Student: Which surface of the target does this nanobody cover?

Tutor: Two helices and a nearby loop of an HK97-gp10 family putative phage morphogenesis protein from Holdemanella. All structures and outcomes here come from a prediction model; none is measured.

Student: Here is the target: MRVQIEGLAEMKKALTKKKVAVEKVASAVAKAGEKAEQTAKNLVPKDSGDLRDSIQHRFASGGKTIFIEALAKNKKGVEYAQYVEFGTKKHGDAQPFMRPAQSLGKKVLIEECKKLVETK

And the starting nanobody: QVQLVESGGGSVQAGGSLRLSCAASGSIFDIIAMGWYRQAPGKQRELVAAIFMGDYTNYADFVKGRFTISRDNAKNTVYLQMNSLKPEDTAVYYCKALVPLSLSTSDDYDYWGQGTQVTVSS

Predicted starting complex, target first:
């Protein structure tokens, strides 16, 4: 399962208007990703260390795009994070960890970008 | 600092209903998750229900649709509606909140309420 940390599009107009340096924007994206990854690891069910250990963030688009991924596979080689996240009748109730982490990552990204706009 | 105040506990007969409330106050950037745990005498504390940022929920298997967690974002308050109560539900119910210390740190903190007693008599 993979989710993108959003919020940069909402801030792009203000960042451009204030001429915020690209490397400062990339730093804000990195902070959001780090916080979201840690949050997903804190929320994931602890009875599967493999799922927790597979949680990582990944940069794209020159550091302006970030994904949170959970890549653990079951005995059949199938990624199973989505079954934990959404639940199924056979796998039990939803145990959200990725989507709450994505939501917090968005808030962090927006707050870090606001700081950059306010200081410039 | 975050403070959690539970209310709504008490005594009911089996089959009855209670509604627990937990209000969070203090310097709060945001709340990642809020939920309810319970502990009966001689037993380990166990998850009952949690609600997460984005309004996603998790229920323990023993709930089996009898309890509903909800929140009021404007009041930083979570509720547990408990229906069809059984004597086995007798416990101290604790509110828990997972709160980021700041948006710039890697550490989140768990905050706990003092607990509220729920007693279900047959």
């Amino acid at each position: 399962m993979r989710v993108q940390i959003e919020g940069l599009a909402e801030m792009k107009k203000a960042l451009t208007k204030k001429k915020v340096a690209v490397e400062k924007v990339a730093s804000a994206v990195a902070k959001a990703g780090e916080k979201a990854e840690q949050t997903a690891k804190n929320l994931v069910p602890k009875d599967s260390g493999d799922l927790r250990d597979s949680i990582q963030h990944r940069f794209a688009s020159g550091g302006k795009t970030i994904f949170i991924e959970a890549l653990a596979k079951n005995k059949k080689g199938v990624e199973y994070a989505q079954y934990v996240e959404f639940g199924t009748k056979k796998h039990g109730d939803a145990q959200p960890f990725m989507r709450p982490a994505q939501s917090l990552g968005k808030k962090v990204l927006i707050e870090e970008c606001k700081k950059l706009v306010e200081t410039k | 600092q975050v403070q959690l105040v539970e209310s709504g506990g008490g005594s009911v007969q089996a089959g009855g209903s209670l509604r627990l409330s937990c209000a969070a106050s203090g310097s709060i950037f945001d709340i990642i998750a809020m939920g309810w745990y319970r502990q009966a005498p001689g037993k380990q504390r166990e998850l009952v229900a949690a609600i997460f940022m984005g309004d996603y929920t998790n229920y323990a298997d023993f709930v089996k649709g009898r309890f509903t967690i909800s929140r009021d974002n404007a009041k930083n308050t979570v509720y547990l509606q408990m229906n069809s109560l059984k004597p086995e539900d007798t416990a101290v119910y604790y509110c828990k909140a997972l709160v980021p210390l700041s948006l710039s740190t890697s550490d989140d903190y768990d905050y706990w309420g003092q607990g509220t007693q729920v007693t279900v008599s047959s």

Numbering runs sequentially along each chain, and every mutation is in the binder. How does the first trial fare, with isoleucine in place of Met53 in CDR2 and alanine in place of Ser106 in CDR3?

Tutor: The modelled interface improves, and both are kept. Ile53 lies against the target's Pro100, Ser103, Leu104 and Lys107, as methionine did, and Ala106 still meets the target's Gln38. The unchanged contacts leave the gain unexplained.

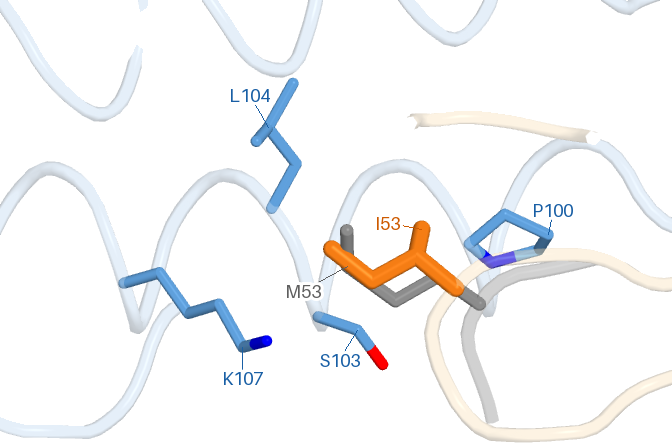
Isoleucine (orange) in place of Met53 (gray), beside the target's Pro100, Ser103, Leu104 and Lys107 (blue). Here and below, any dashes link polar atoms that lie close in one sampled model; the text counts only contacts that most of the models share.

Student: Next, tryptophan in place of Phe29 in CDR1 and lysine in place of Tyr59 in CDR2?

Tutor: A predicted gain over the best design so far, so both stay. Phenylalanine touched the target's Lys107 and Glu111; tryptophan reaches its Leu104, Lys107 and Val108, a greasier patch that may suit the larger ring. Position 59 keeps its backbone hydrogen bond to the target's Asp93.

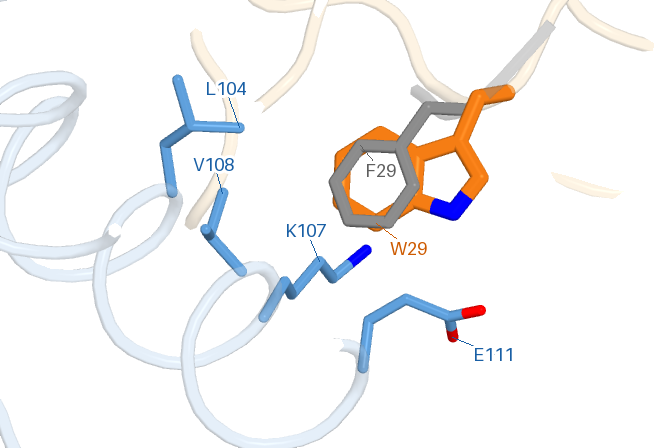
Tryptophan in place of Phe29, near the target's Leu104, Lys107, Val108 and Glu111.

Student: Aspartate in place of Gly54 in CDR2, and tyrosine in place of Lys59?

Tutor: Far inferior by the score, and both are dropped. The model cannot place this binder reliably. Gly54 only grazed the target's Ser103. Earlier designs tolerated Tyr59, so aspartate is the likelier cause, perhaps through crowding or lost backbone freedom.

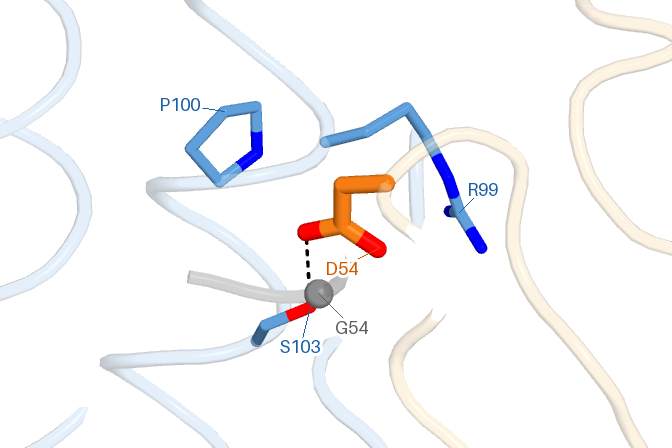
Aspartate in place of Gly54, near the target's Arg99, Pro100 and Ser103.

Student: Glycine in place of Ala106 and proline in place of Asp107, in CDR3?

Tutor: The modelled interaction gets stronger, and the pair carries forward. Alanine rested against the target's Gln38; glycine's backbone hydrogen-bonds to that residue and to the target's Lys35. Pro107, like the aspartate, makes little contact. Flexible glycine beside rigid proline may reshape the loop, whose Ser104 now bonds to the target's Glu112.

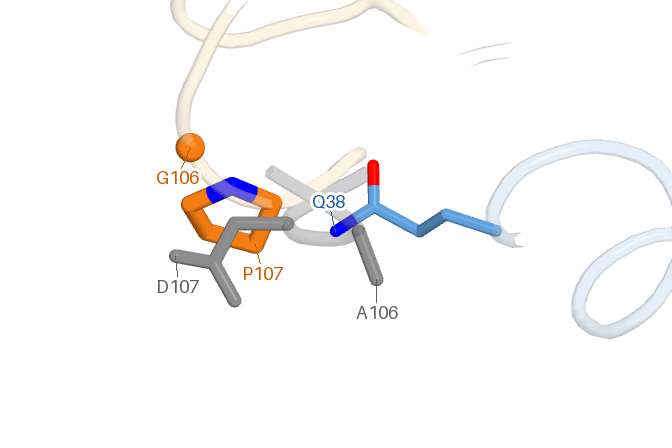
Glycine and proline in place of Ala106 and Asp107, near the target's Gln38, with the old binder overlaid on the new pose.

Student: Tyrosine in place of Lys59, with arginine in place of Leu103 in CDR3?

Tutor: The score is essentially level, so neither is adopted. Leucine touched the target's Val108 and Glu111; arginine leaves the valine but forms a salt bridge with the glutamate, possibly an even trade. The backbone bond from position 59 persists.

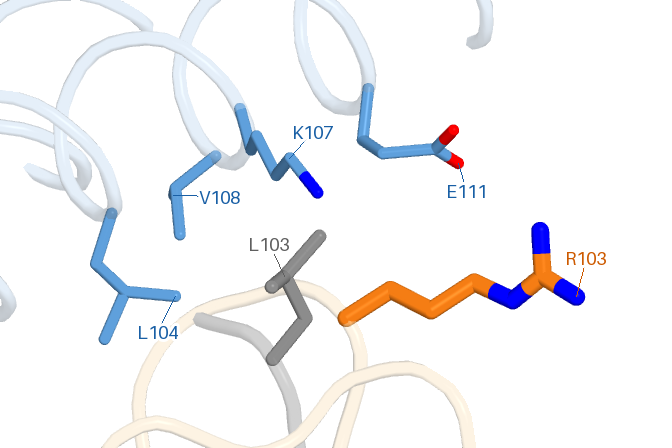
Arginine in place of Leu103, near the target's Leu104, Lys107, Val108 and Glu111.

Student: Aspartate in place of both Asn58 in CDR2 and Ser104 in CDR3?

Tutor: That is expected to reduce affinity sharply, and neither is kept. Position 58 loosens from the target's Ala94 and Gln95, and Lys59 loses its backbone bond. Position 104 swaps its bond to the target's Glu112 for a salt bridge with the target's Lys31. Repulsion from the target's Asp93 and Glu112 could be responsible.

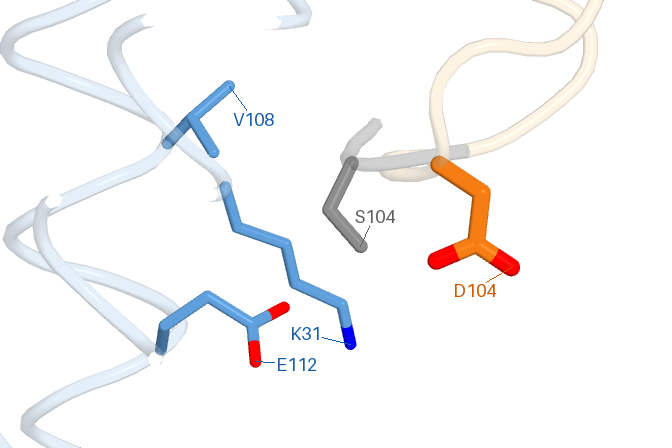
Aspartate in place of Ser104, near the target's Lys31, Val108 and Glu112.

Student: Valine in place of Ile53 and methionine in place of Leu103?

Tutor: Superior by the score; this becomes the best design so far. Valine keeps the target's Pro100 and Leu104 while releasing its Ser103 and Lys107. Flexible methionine retains the target's Val108 and Glu111 and adds its Glu112. The binder's Trp29 also gains a hydrogen bond to that Glu111. Either mutation could be behind the gain.

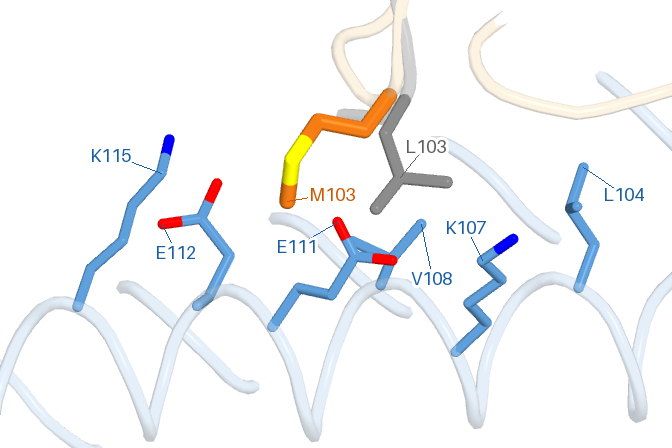
Methionine in place of Leu103, near the target's Val108, Glu111 and Glu112.

Student: Glutamate in place of Ser102 and serine in place of Gly106, both in CDR3?

Tutor: A large predicted loss, with no dependable placement, so both go. The original residues bonded through their backbones to the target's Lys35 and Gln38, respectively. Larger side chains may disturb that loop shape, although the starting loop accommodated Ser106.

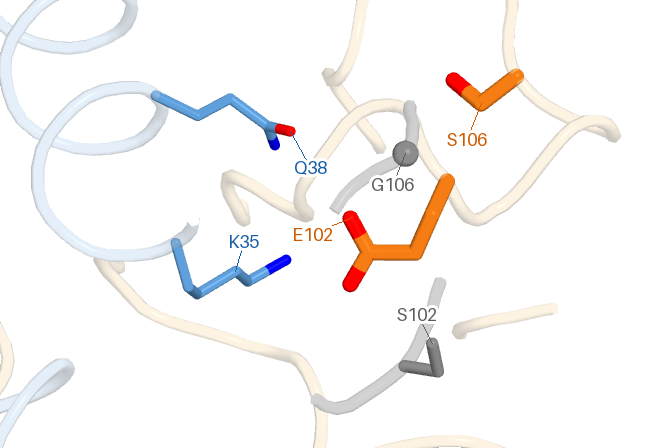
Glutamate and serine in place of Ser102 and Gly106, overlaid on the earlier pose near the target's Lys35 and Gln38.

Student: Leucine in place of both Gly54 and Thr57 in CDR2?

Tutor: The modelled interface deteriorates badly, its position becomes uncertain, and the pair is discarded. Gly54 skimmed the target's Ser103, and Thr57 its Asp93, Ala94 and Pro96. Both replacements of Gly54 accompany large losses, hinting that a side chain fits poorly there.

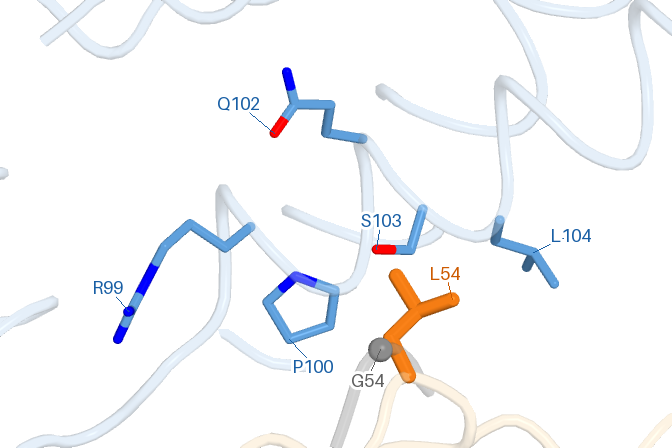
Leucine in place of Gly54, overlaid on the earlier pose near the target's Arg99, Pro100 and Ser103.

Student: Phenylalanine in place of Tyr56 in CDR2, and leucine in place of Gly106?

Tutor: The modelled interaction gets weaker, so neither stays. The ring still covers the target's Pro96, Arg99 and Pro100, and Leu106 keeps the backbone bond to the target's Gln38. However, Trp29 loses the target's Glu111, and Met103 its Glu112, suggesting a shift that either mutation might cause.

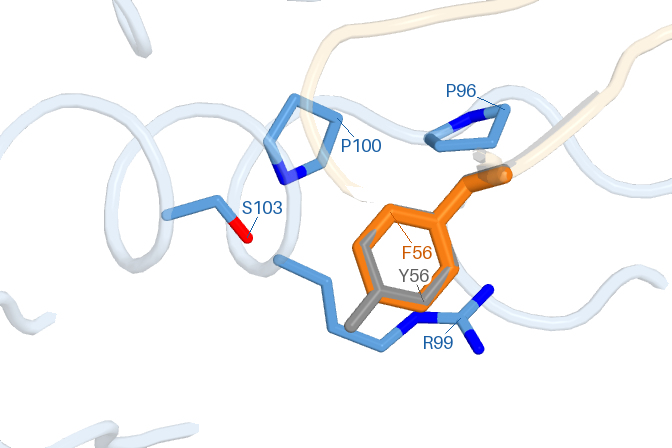
Phenylalanine in place of Tyr56, near the target's Pro96, Arg99 and Pro100.

Student: Alanine in place of Gly106 and leucine in place of Asp108, in CDR3?

Tutor: These are expected to reduce affinity greatly and are set aside; no convincing complex emerges. Gly106 bonded to the target's Gln38, while Asp108 made a salt bridge with the target's Lys35 and hydrogen bonds to its Gln38 and Asn42. Leucine's side chain can form none of these, making it the likelier cause.

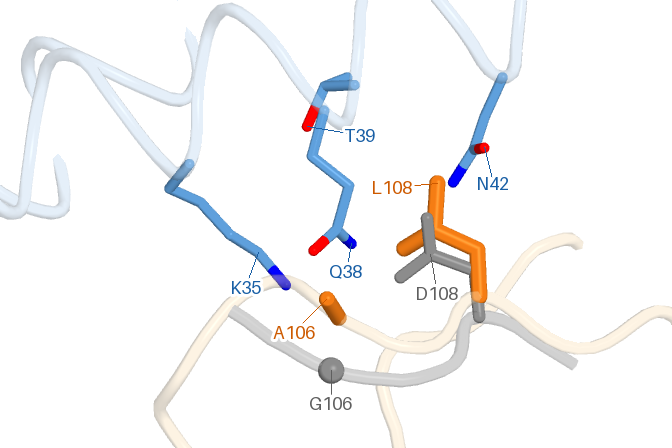
Leucine and alanine in place of Asp108 and Gly106, overlaid on the earlier pose near the target's Lys35, Gln38 and Asn42.

Student: Arginine in place of Tyr56, with histidine in place of Leu98 in CDR3?

Tutor: The score is much inferior and the docking unreliable, so both are rejected. Arginine removes the ring from the target's prolines and may repel its Arg99. Histidine adds polarity where leucine brushed the target's Leu43.

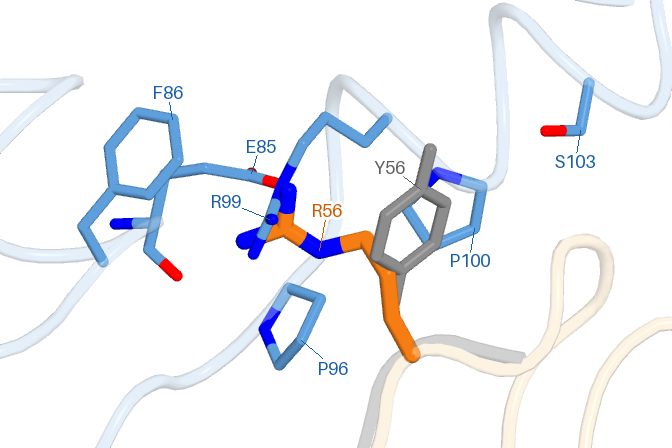
Arginine in place of Tyr56, overlaid on the earlier pose near the target's Pro96, Arg99 and Pro100.

Student: Valine in place of Ile32 in CDR1, and phenylalanine in place of Leu98?

Tutor: A steep predicted loss, without a trustworthy pose, and neither carries forward. Ile32 nestled against the target's Thr39, Leu43 and Leu104. Valine may underfill that spot, or phenylalanine may crowd the same Leu43.

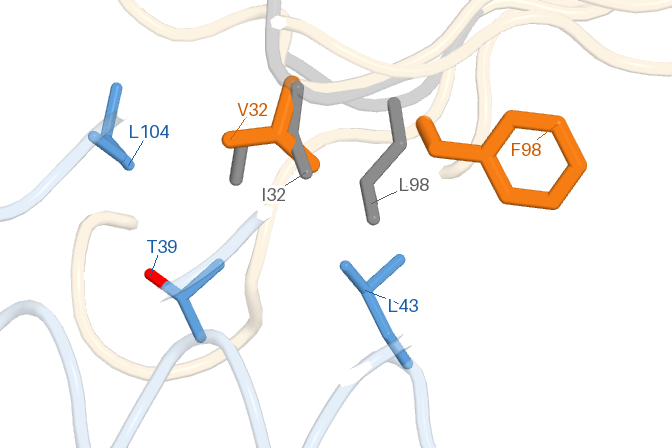
Valine and phenylalanine in place of Ile32 and Leu98, overlaid on the earlier pose near the target's Thr39, Leu43 and Leu104.

Student: Glycine in place of Tyr56 and glutamate in place of Gly106?

Tutor: The modelled interaction gets far weaker, with no settled arrangement, so both are abandoned. Glycine leaves no side chain to cover the target's Pro96, Arg99 and Pro100, and glutamate may distort the turn beside its Gln38.

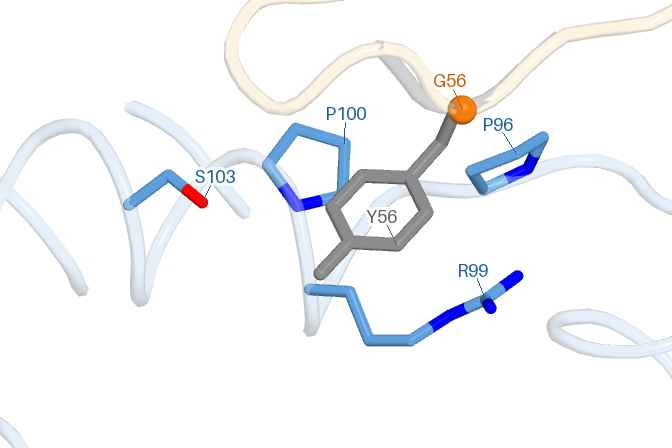
Glycine in place of Tyr56, overlaid on the earlier pose near the target's Pro96, Arg99 and Pro100.

Student: Isoleucine in place of Phe52 and glutamine in place of Val53, in CDR2?

Tutor: The modelled interface deteriorates markedly, and neither is retained. Phenylalanine spanned the target's Leu43, Pro96 and Pro100; isoleucine misses Pro96. Glutamine reaches further than valine and hydrogen-bonds to the target's Ser103, but brings polarity to a greasy patch, which may be costly. Trp29 again loses the target's Glu111.

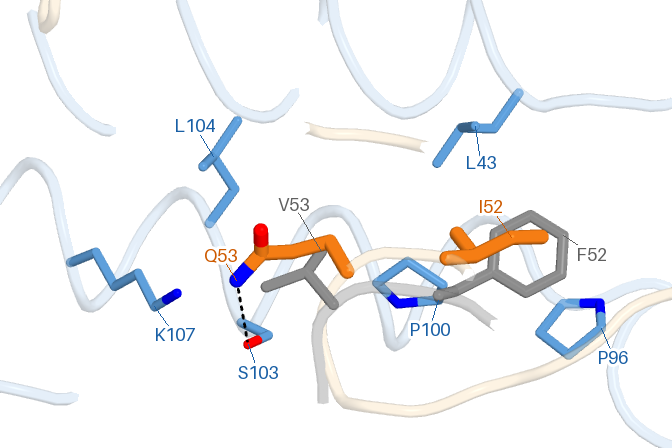
Glutamine and isoleucine in place of Val53 and Phe52, near the target's Leu43, Pro96, Pro100 and Ser103.

Student: Which design is best overall?

Tutor: The one from the seventh trial, far superior to the start by the score, with a confidently predicted interface. It carries Trp29, Val53, Lys59, Met103, Gly106 and Pro107.

Its sequence is: QVQLVESGGGSVQAGGSLRLSCAASGSIWDIIAMGWYRQAPGKQRELVAAIFVGDYTNKADFVKGRFTISRDNAKNTVYLQMNSLKPEDTAVYYCKALVPLSMSTGPDYDYWGQGTQVTVSS

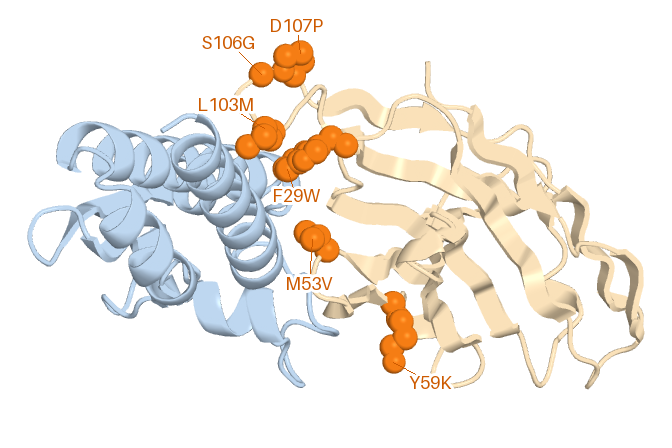
The final complex, with the target pale blue, the binder pale orange and side chains changed from the start as orange spheres.

Student: What does this target want from a binder?

Tutor: Mutations came in pairs, so individual preferences are inferred. The predictions favor hydrophobic cover for the target's Leu43, Pro96, Pro100, Leu104 and Val108: aromatic rings at binder positions 29, 52 and 56, and aliphatic side chains at 32, 53 and 103. They also favor the binder's Asp30 facing the target's Lys107, and its Asp108 facing the target's Lys35, Gln38 and Asn42. Binder positions 59, 102, 104 and 106 contribute backbone hydrogen bonds, with glycine preferred at 106 beside Pro107.

In the binder, the predictions argue against side chains at 54, rings at 98, losing the rings at 52 or 56, and aspartates at 58 and 104, even when a new salt bridge appears.